# Side-chain replacements in a nanobody against L-2,4-diaminobutyric acid acetyltransferase

Target, L-2,4-diaminobutyric acid acetyltransferase: MTAAQADLQIDRPRVADGAALWRIARDSEVLDLNSSYSYLLWCRDFAATSAVVRDGHGVPVGFITGYVRPDSPDTLLVWQVAVDGTYRGRGLAATLVDGLADRVARERGITILETTISPDNTASQRLFTSFAERRGARLEREVLFDTAVFPDGPHEPEVLYRIGPLSAGG

Starting nanobody, numbered sequentially along its chain: QVQLQESGGGLVQPGGSLRLSCIASGRTFGIISMGWFRQVPGKERTFVSGIRWRRGSTYYVNSVKGRFTISRDRAKNTVYLQMNSLKPEDTAVYYCAARSRLKYGAYWGQGTQVTVSS

Structure prediction before any mutation:
Amino acid sequence: MTAAQADLQIDRPRVADGAALWRIARDSEVLDLNSSYSYLLWCRDFAATSAVVRDGHGVPVGFITGYVRPDSPDTLLVWQVAVDGTYRGRGLAATLVDGLADRVARERGITILETTISPDNTASQRLFTSFAERRGARLEREVLFDTAVFPDGPHEPEVLYRIGPLSAGG
Amino acid sequence: QVQLQESGGGLVQPGGSLRLSCIASGRTFGIISMGWFRQVPGKERTFVSGIRWRRGSTYYVNSVKGRFTISRDRAKNTVYLQMNSLKPEDTAVYYCAARSRLKYGAYWGQGTQVTVSS
């Protein structure tokens, strides 16, 4: 950890962070932007399974949102990971994935991480493939949502990345 | 803000071909993908084919694979659907659609009728 990263703090999000999360997603140019309401709801209702990284003034500069799947309580679904453009290149996305996975494994007993990634999102593909490699975990892929199920315009398929078992001895 | 204009529909016999075109105008810089949906009266609009605007990767519903080909010309802001080996079940109104990173949902054209009948 460099001196600059020592000033960065990883917390649970709060409702007050929702506007910053929305802005980071909007500015990413690769993530679908969801309603501002959805980011507020994530910050309230899924704080325990989500994380933000903040600068020295407490302002969010990156986030990861997720939830433990209700019918598969061993599984954390990661919905979005994003880092403010001015903070890219510092490994923050990987830090967020690793930190959240460790925290939720400790607190909730998850052993599997899932996320969906479109074929054109090569950065996320590398992020989660590298996560699986570092954990020595199996990575399985399958199309979860084919193009035909999206009613609101042409959309690439969403490919499920299923990563596990995560090390419980962590 | 993005307007879509379809053309190329018509009446064709089974086994025939048609080429649909859709020109996008307005604020087109944010377009992520373009494609085609179709609708038969009394049924929901359904996906036919799409193309990633910058990368050019294509995707299709299974019932049209091997018969329909989507392509684009980015300089003309135009997407095309080449429809070969047409069948009566391809009869529908075909709608052009565009997704943009700047808008929730899609922009839609007015539709062009394709009728496959002997």
């Amino acid at each position: 950890m460099t001196a600059a990263q020592a000033d960065l703090q990883i917390d649970r999000p709060r409702v007050a962070d929702g506007a910053a999360l929305w802005r980071i997603a909007r500015d990413s140019e690769v993530l679908d932007l969801n309603s501002s309401y959805s980011y507020l709801l994530w910050c309230r209702d899924f704080a325990a399974t989500s994380a933000v990284v903040r600068d020295g003034h407490g302002v969010p500069v990156g986030f990861i949102t997720g939830y433990v799947r209700p019918d598969s309580p061993d599984t954390l679904l990661v919905w979005q990971v994003a880092v403010d453009g001015t903070y890219r290149g510092r490994g923050l996305a990987a830090t967020l994935v690793d930190g959240l996975a460790d925290r939720v494994a400790r607190e909730r007993g998850i052993t599997i991480l899932e996320t969906t990634i479109s074929p054109d999102n090569t950065a996320s593909q590398r992020l989660f493939t590298s996560f699986a490699e570092r954990r020595g975990a199996r990575l399985e892929r399958e199309v979860l949502f084919d193009t035909a199920v999206f009613p609101d315009g042409p959309h690439e398929p969403e490919v499920l990345y299923r990563i596990g078992p995560l090390s419980a001895g962590g | 803000q993005v307007q879509l204009q379809e053309s190329g529909g018509g009446l064709v016999q089974p086994g025939g071909s048609l080429r649909l075109s859709c020109i996008a105008s307005g604020r087109t810089f944010g377009i992520i993908s373009m494609g085609w949906f179709r609708q038969v009266p009394g049924k929901e609009r359904t996906f036919v084919s799409g193309i990633r605007w910058r990368r050019g990767s294509t995707y299709y519903v299974n019932s049209v694979k091997g018969r329909f080909t989507i392509s684009r010309d980015r300089a003309k802001n135009t997407v095309y659907l080449q429809m070969n080996s047409l069948k009566p079940e391809d009869t529908a109104v075909y709608y052009c659609a565009a997704r943009s990173r700047l808008k929730y949902g899609a922009y839609w054209g007015q539709g062009t009728q394709v009728t496959v009948s002997s």

All structures and binding effects here are model predictions, so experiments might show something different.

## Arg99 to Leu

Let's talk about Arg99 to Leu in the binder's CDR3. It is predicted to hurt binding. Arg99 forms a salt bridge with target Asp32 and lies against the target loop at Gly153, Pro154 and His155. Leucine is shorter and cannot pair with an acid, which may explain why the variant has no reliable placement on the target. Arg99 stays.

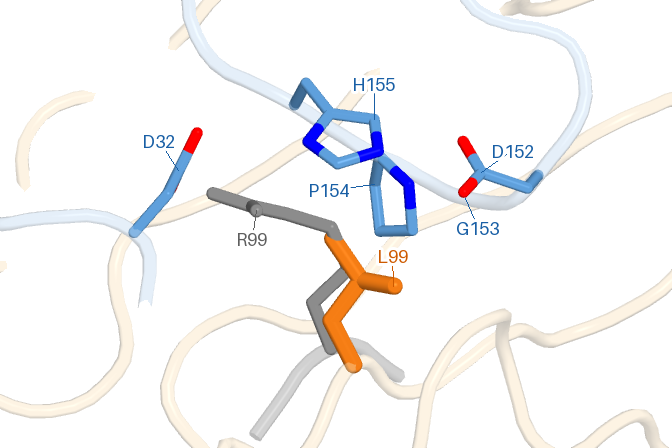
Arg99 to Leu, with the old side chain gray, the new one orange, and target Asp32 and Asp152 through His155 blue. Each close-up shows one of several predicted models, with close polar atoms joined by dashes; the text counts only contacts that most of the models share.

## Ser57 to Lys and Arg99 to Tyr

The variant with Ser57 to Lys and Arg99 to Tyr is predicted to associate far less readily than the best design so far, still the starting nanobody. Binder Ser57, in CDR2, hydrogen-bonds to target Glu156 before the change. The new contacts are uncertain. Tyrosine cannot reproduce the Arg99 salt bridge, but the long lysine may also contribute.

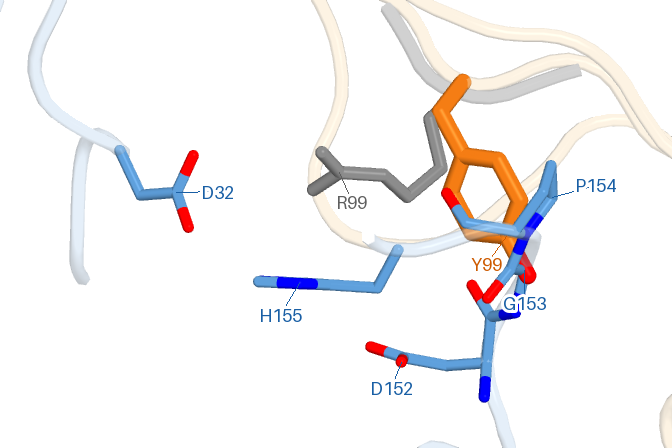
Arg99 to Tyr, overlaid on the earlier pose, with target Asp32 and Asp152 through His155.

## Ser33 to Ala, Arg99 to Tyr and Tyr104 to Asp

The computed verdict on Ser33 to Ala, Arg99 to Tyr and Tyr104 to Asp is greatly reduced binding. No dependable complex emerges. Alanine lacks the hydroxyl with which binder Ser33 can bond to the backbone of target Pro154, and position 99 again loses its charge. Binder Tyr104 only grazes target Leu33, so the other losses seem likelier causes.

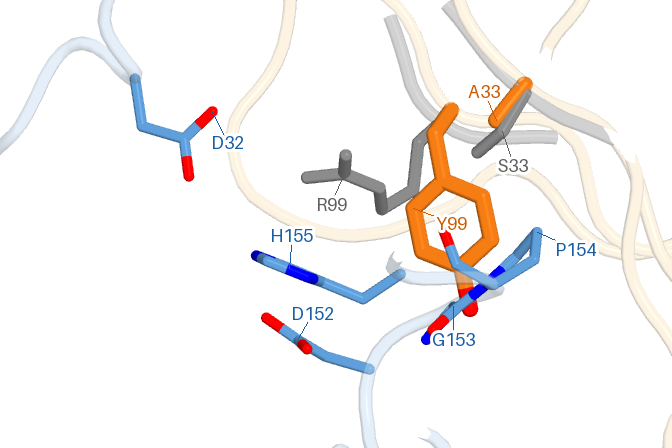
Arg99 to Tyr and Ser33 to Ala, overlaid on the earlier pose, with target Asp32 and Pro154.

## Ser33 to Asp

Ser33 to Asp, in CDR1, is a predicted improvement. Aspartate still rests against target Pro154 but gives up the hydrogen bond. Elsewhere, binder Tyr59 gains a hydrogen bond to the backbone of target His155, while binder Ser57 loses its bond and Arg99 its packing against target Gly153 and Pro154. This mixed exchange does not clearly explain the gain. Asp33 is carried forward.

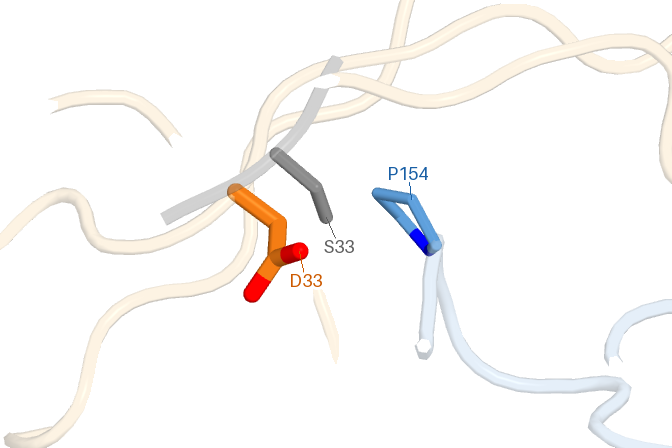
Ser33 to Asp beside target Pro154.

## Asp33 to Ser, Gly56 to Ser and Arg101 to Pro

The binder with Asp33 to Ser, Gly56 to Ser and Arg101 to Pro is modelled as a far weaker hit than the best design so far. Its placement is unresolved. Beforehand, binder Gly56 has no steady contact and Arg101 only brushes target Arg26 and Leu33. Besides undoing the previous gain, the variant may distort its loops by removing a flexible glycine and adding a rigid proline.

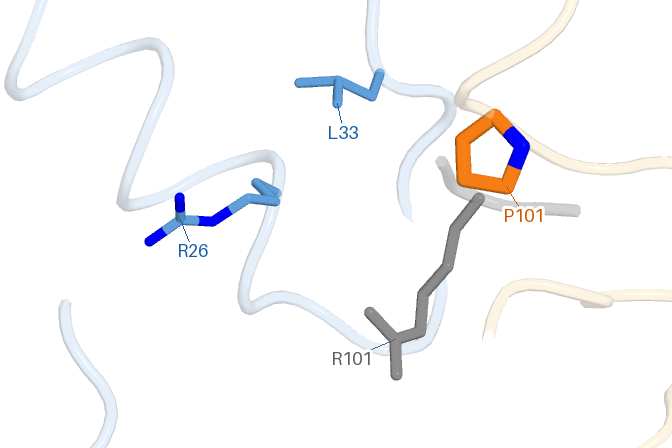
Arg101 to Pro near target Arg26 and Leu33.

## Thr58 to Ser, Ser100 to Asp and Ala106 to Ser

Consider Thr58 to Ser, Ser100 to Asp and Ala106 to Ser. Together they are predicted to help binding. Binder positions 58 and 100 make no lasting contact before or after. Ala106 bonds backbone to backbone with target Asp152, and the serine, which adds a hydroxyl, also bonds to that backbone.

Binder Arg99 regains contact with target Pro154 and binder Arg101 bonds to the backbone of target Leu31, although binder Arg54 loses a salt bridge with target Glu29. CDR3 may be settling into a better fit, but no single replacement can take the credit. All three are kept.

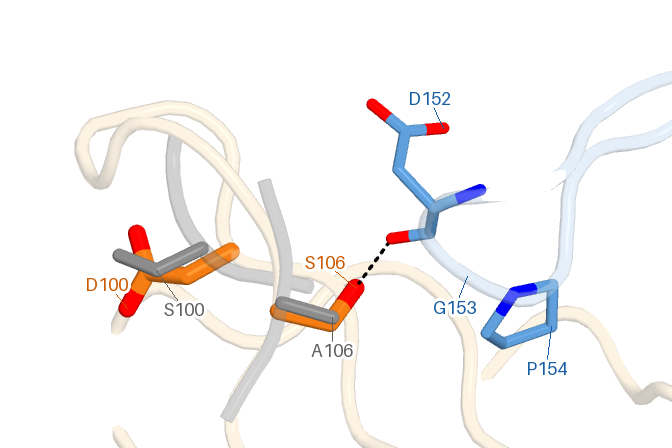
Ala106 to Ser and Ser100 to Asp with target Asp152, Gly153 and Pro154.

## Tyr59 to His, Ala97 to Lys and Arg101 to Ile

With Tyr59 to His, Ala97 to Lys and Arg101 to Ile, the nanobody is expected to associate far less readily. In the best design so far, Arg101 hydrogen-bonds to the backbone of target Ala25, Arg26, Ser28 and Leu31, around the end of a helix. An isoleucine side chain cannot do this. Histidine also shrinks the ring at binder position 59, and lysine may crowd target Pro154. With no trustworthy structure, these remain inferences.

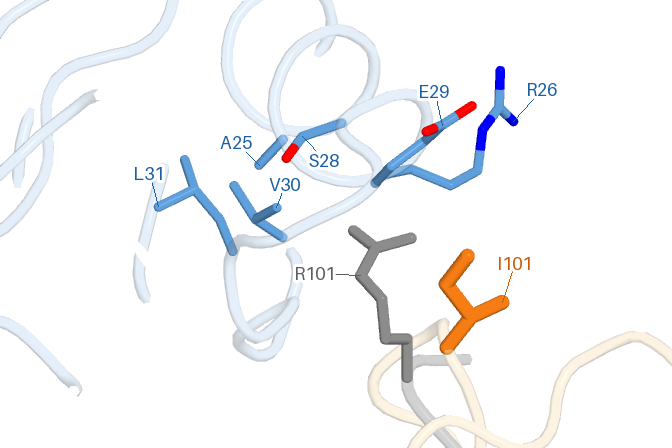
Arg101 to Ile, overlaid on the earlier pose, with target Ala25, Arg26 and Ser28 through Leu31.

## Tyr59 to Phe and Arg101 to Gly

For Tyr59 to Phe and Arg101 to Gly, the predicted verdict is sharply reduced binding. Binder Tyr59 lies against target Thr147, Pro154, His155 and Glu156 and bonds to the His155 backbone. Phenylalanine keeps the ring without the hydroxyl, while glycine removes the whole Arg101 side chain. Either loss could explain why the variant finds no clear position.

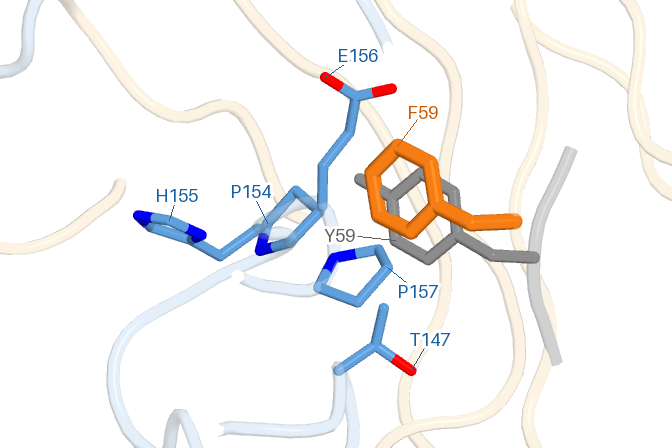
Tyr59 to Phe with target Thr147 and Pro154 through Pro157.

## Arg52 to Leu, Tyr59 to Asp and Arg99 to Met

Combining Arg52 to Leu, Tyr59 to Asp and Arg99 to Met is a large predicted setback. Binder Arg52 forms salt bridges with target Asp120 and Glu156, as binder Arg99 does with target Asp32. The variant removes both positive charges and puts an acid where the tyrosine meets target Glu156. Its geometry is uncertain, but a charge mismatch with this acidic surface is plausible.

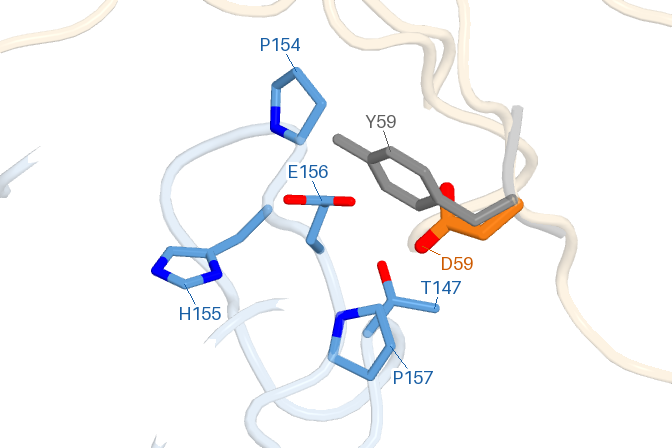
Tyr59 to Asp, overlaid on the earlier pose, with target Thr147 and Pro154 through Pro157.

## Ile32 to Leu

The binder with Ile32 to Leu is computed to be a hit comparable to the best design so far. This CDR1 isoleucine grazes target Asp32, and leucine touches target Glu29 and Asp32 just as lightly. Exchanging similar hydrophobic side chains at so marginal a contact probably changes little. Ile32 stays.

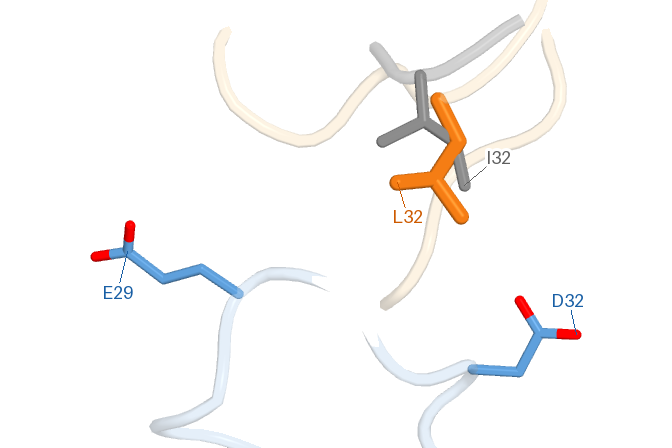
Ile32 to Leu near target Glu29 and Asp32.

## Phe29 to Glu and Tyr104 to Asn

Let's turn to Phe29 to Glu and Tyr104 to Asn. The pair is predicted to help binding. Neither aromatic residue contacts the target steadily in the best design so far, and nor does the new glutamate. Binder Asn104 lightly touches target Leu33, Asn34 and Ser35. A smaller polar side chain may suit this edge, though such faint contacts hardly explain the gain. Both replacements are carried forward.

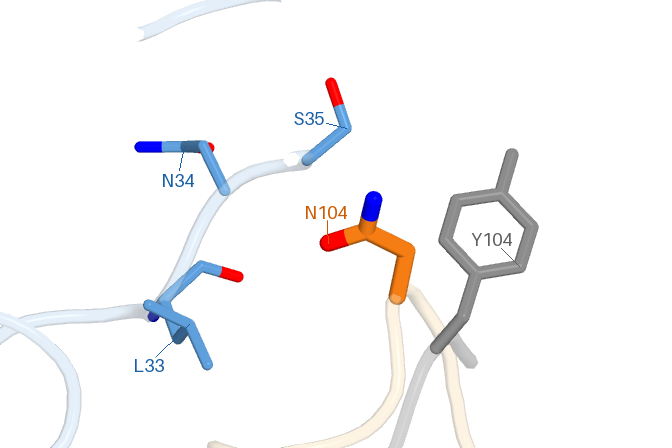
Tyr104 to Asn beside target Leu33, Asn34 and Ser35.

## Ile32 to Val, Gly35 to Met and Arg52 to Leu

The variant with Ile32 to Val, Gly35 to Met and Arg52 to Leu is predicted to associate far less readily than the best design so far. It yields no convincing arrangement. Leucine cannot keep the salt bridges to target Asp120 and Glu156, and methionine adds bulk where binder Gly35 just reaches target Pro154. Both look more disruptive than the valine, though their effects are not separated.

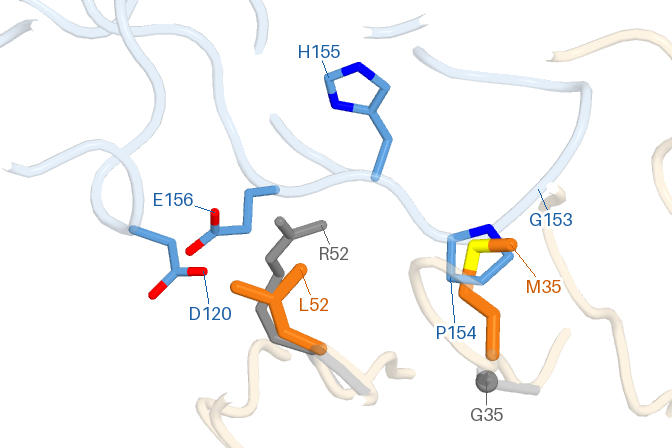
Arg52 to Leu and Gly35 to Met, overlaid on the earlier pose, with target Asp120, Pro154 and Glu156.

## Arg52 to Ile and Arg55 to Ile

The modelled verdict on Arg52 to Ile and Arg55 to Ile is reduced binding. Binder Ile52 still sits against target Asp120 and Glu156, but without salt bridges. Binder Arg55 holds target Asp120 through a salt bridge and a bond to its backbone, whereas Ile55 scarcely reaches it. Packing alone appears to be a poor substitute for charge pairing here, and both arginines stay.

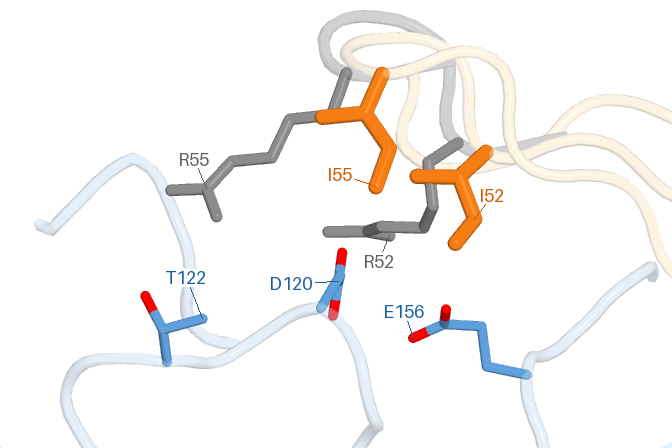
Arg52 to Ile and Arg55 to Ile with target Asp120, Thr122 and Glu156.

## Tyr59 to His and Asn104 to Leu

Tyr59 to His with Asn104 to Leu is expected to be a major setback. Histidine meets target Thr147, Glu156 and Pro157, but loses the tyrosine's hold on target Pro154 and His155, including the hydrogen bond. Binder Leu104 only skims target Leu33.

Binder Phe47 also leaves target Pro154, and binder Arg101 loses bonds to target Ser28 and Leu33. A new backbone bond between binder Ser106 and target Asp152 apparently cannot compensate. The contacts point toward position 59, although the leucine may share the blame.

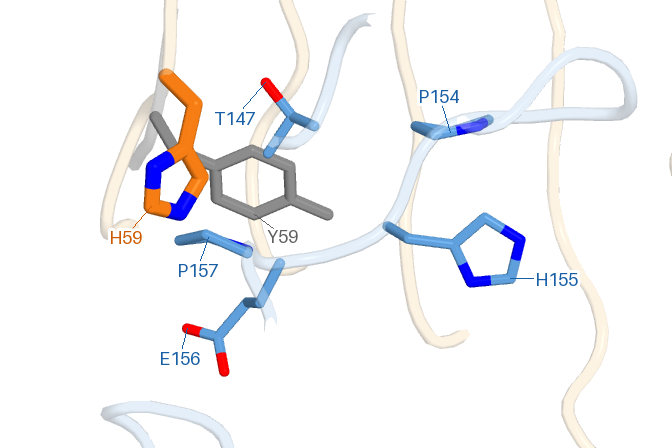
Tyr59 to His with target Thr147 and Pro154 through Pro157.

## Arg52 to Tyr and Tyr59 to Val

The binder with Arg52 to Tyr and Tyr59 to Val is a far weaker predicted hit than the best design so far. Tyr52 hydrogen-bonds to target Thr147 and leans on target His155 and Glu156, but forms no salt bridges. The small Val59 reaches only target Thr147. Binder Arg55 shifts its salt bridge from target Asp120 to Glu156. The new ring seems to replace neither the lost charge nor the original ring.

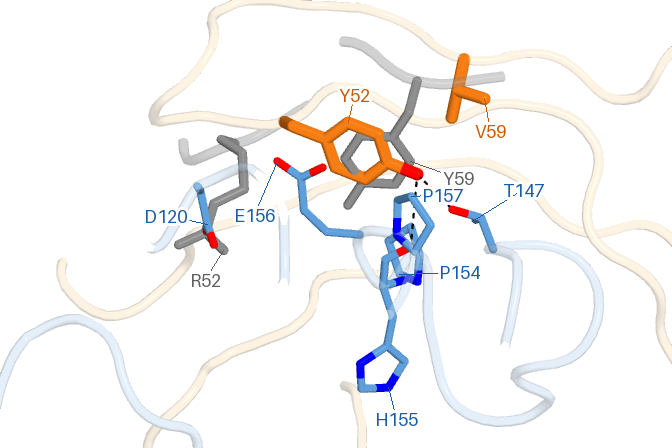
Arg52 to Tyr and Tyr59 to Val with target Asp120, Thr147 and Pro154 through Pro157.

## Met34 to Glu and Ser57 to Thr

Let's look at Met34 to Glu and Ser57 to Thr. Together they are predicted to help binding. Binder position 34 makes only glancing contact with target Pro154 either way, and Thr57 loses the serine's faint contact with target Glu156. These contacts do not explain the improvement. Both replacements are kept.

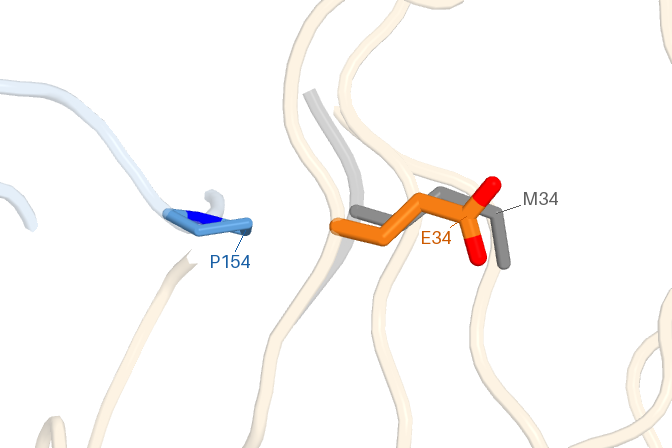
Met34 to Glu near target Pro154.

## The resulting design

The best design overall is: QVQLQESGGGLVQPGGSLRLSCIASGRTEGIIDEGWFRQVPGKERTFVSGIRWRRGTSYYVNSVKGRFTISRDRAKNTVYLQMNSLKPEDTAVYYCAARDRLKNGSYWGQGTQVTVSS

It carries Phe29 to Glu, Ser33 to Asp, Met34 to Glu, Ser57 to Thr, Thr58 to Ser, Ser100 to Asp, Tyr104 to Asn and Ala106 to Ser. It is predicted to bind far better than the starting nanobody, with a confidently modelled interface.

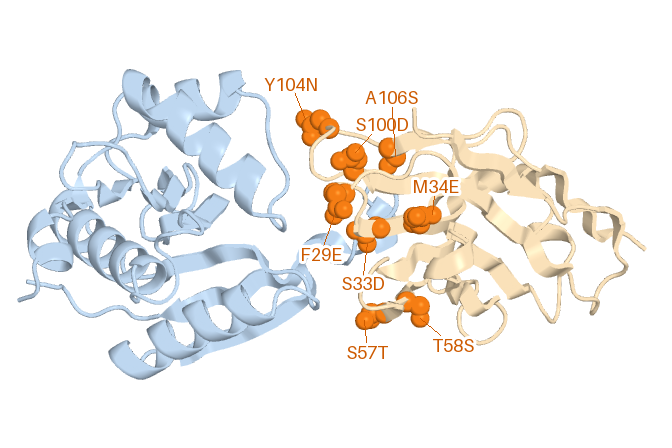
The whole final complex, with the target pale blue, the binder pale orange and the changed side chains as orange spheres.

## What this target wants from a binder

The predictions favor long, positive side chains facing the target's acids: binder Arg52 at target Asp120 and Glu156, Arg55 at target Asp120, and Arg99 at target Asp32. They also favor arginine at binder position 101, donating hydrogen bonds to the target backbone between Ala25 and Leu31.

The target loop from Pro151 to Glu156 is met by aromatic rings: binder Phe37, Phe47 and Trp108 in the framework, which are never varied, and Tyr59, which adds a hydrogen bond. Predicted gains come from polar or acidic replacements around this core, with only binder Asp33 shown to help on its own.

The predictions argue against neutralizing those arginines, shrinking Tyr59 or removing its hydroxyl, and possibly against adding bulk at binder Gly35 or Ala97 near target Pro154. Except at Arg99, these cautions rest on combined replacements, so each position's share remains uncertain.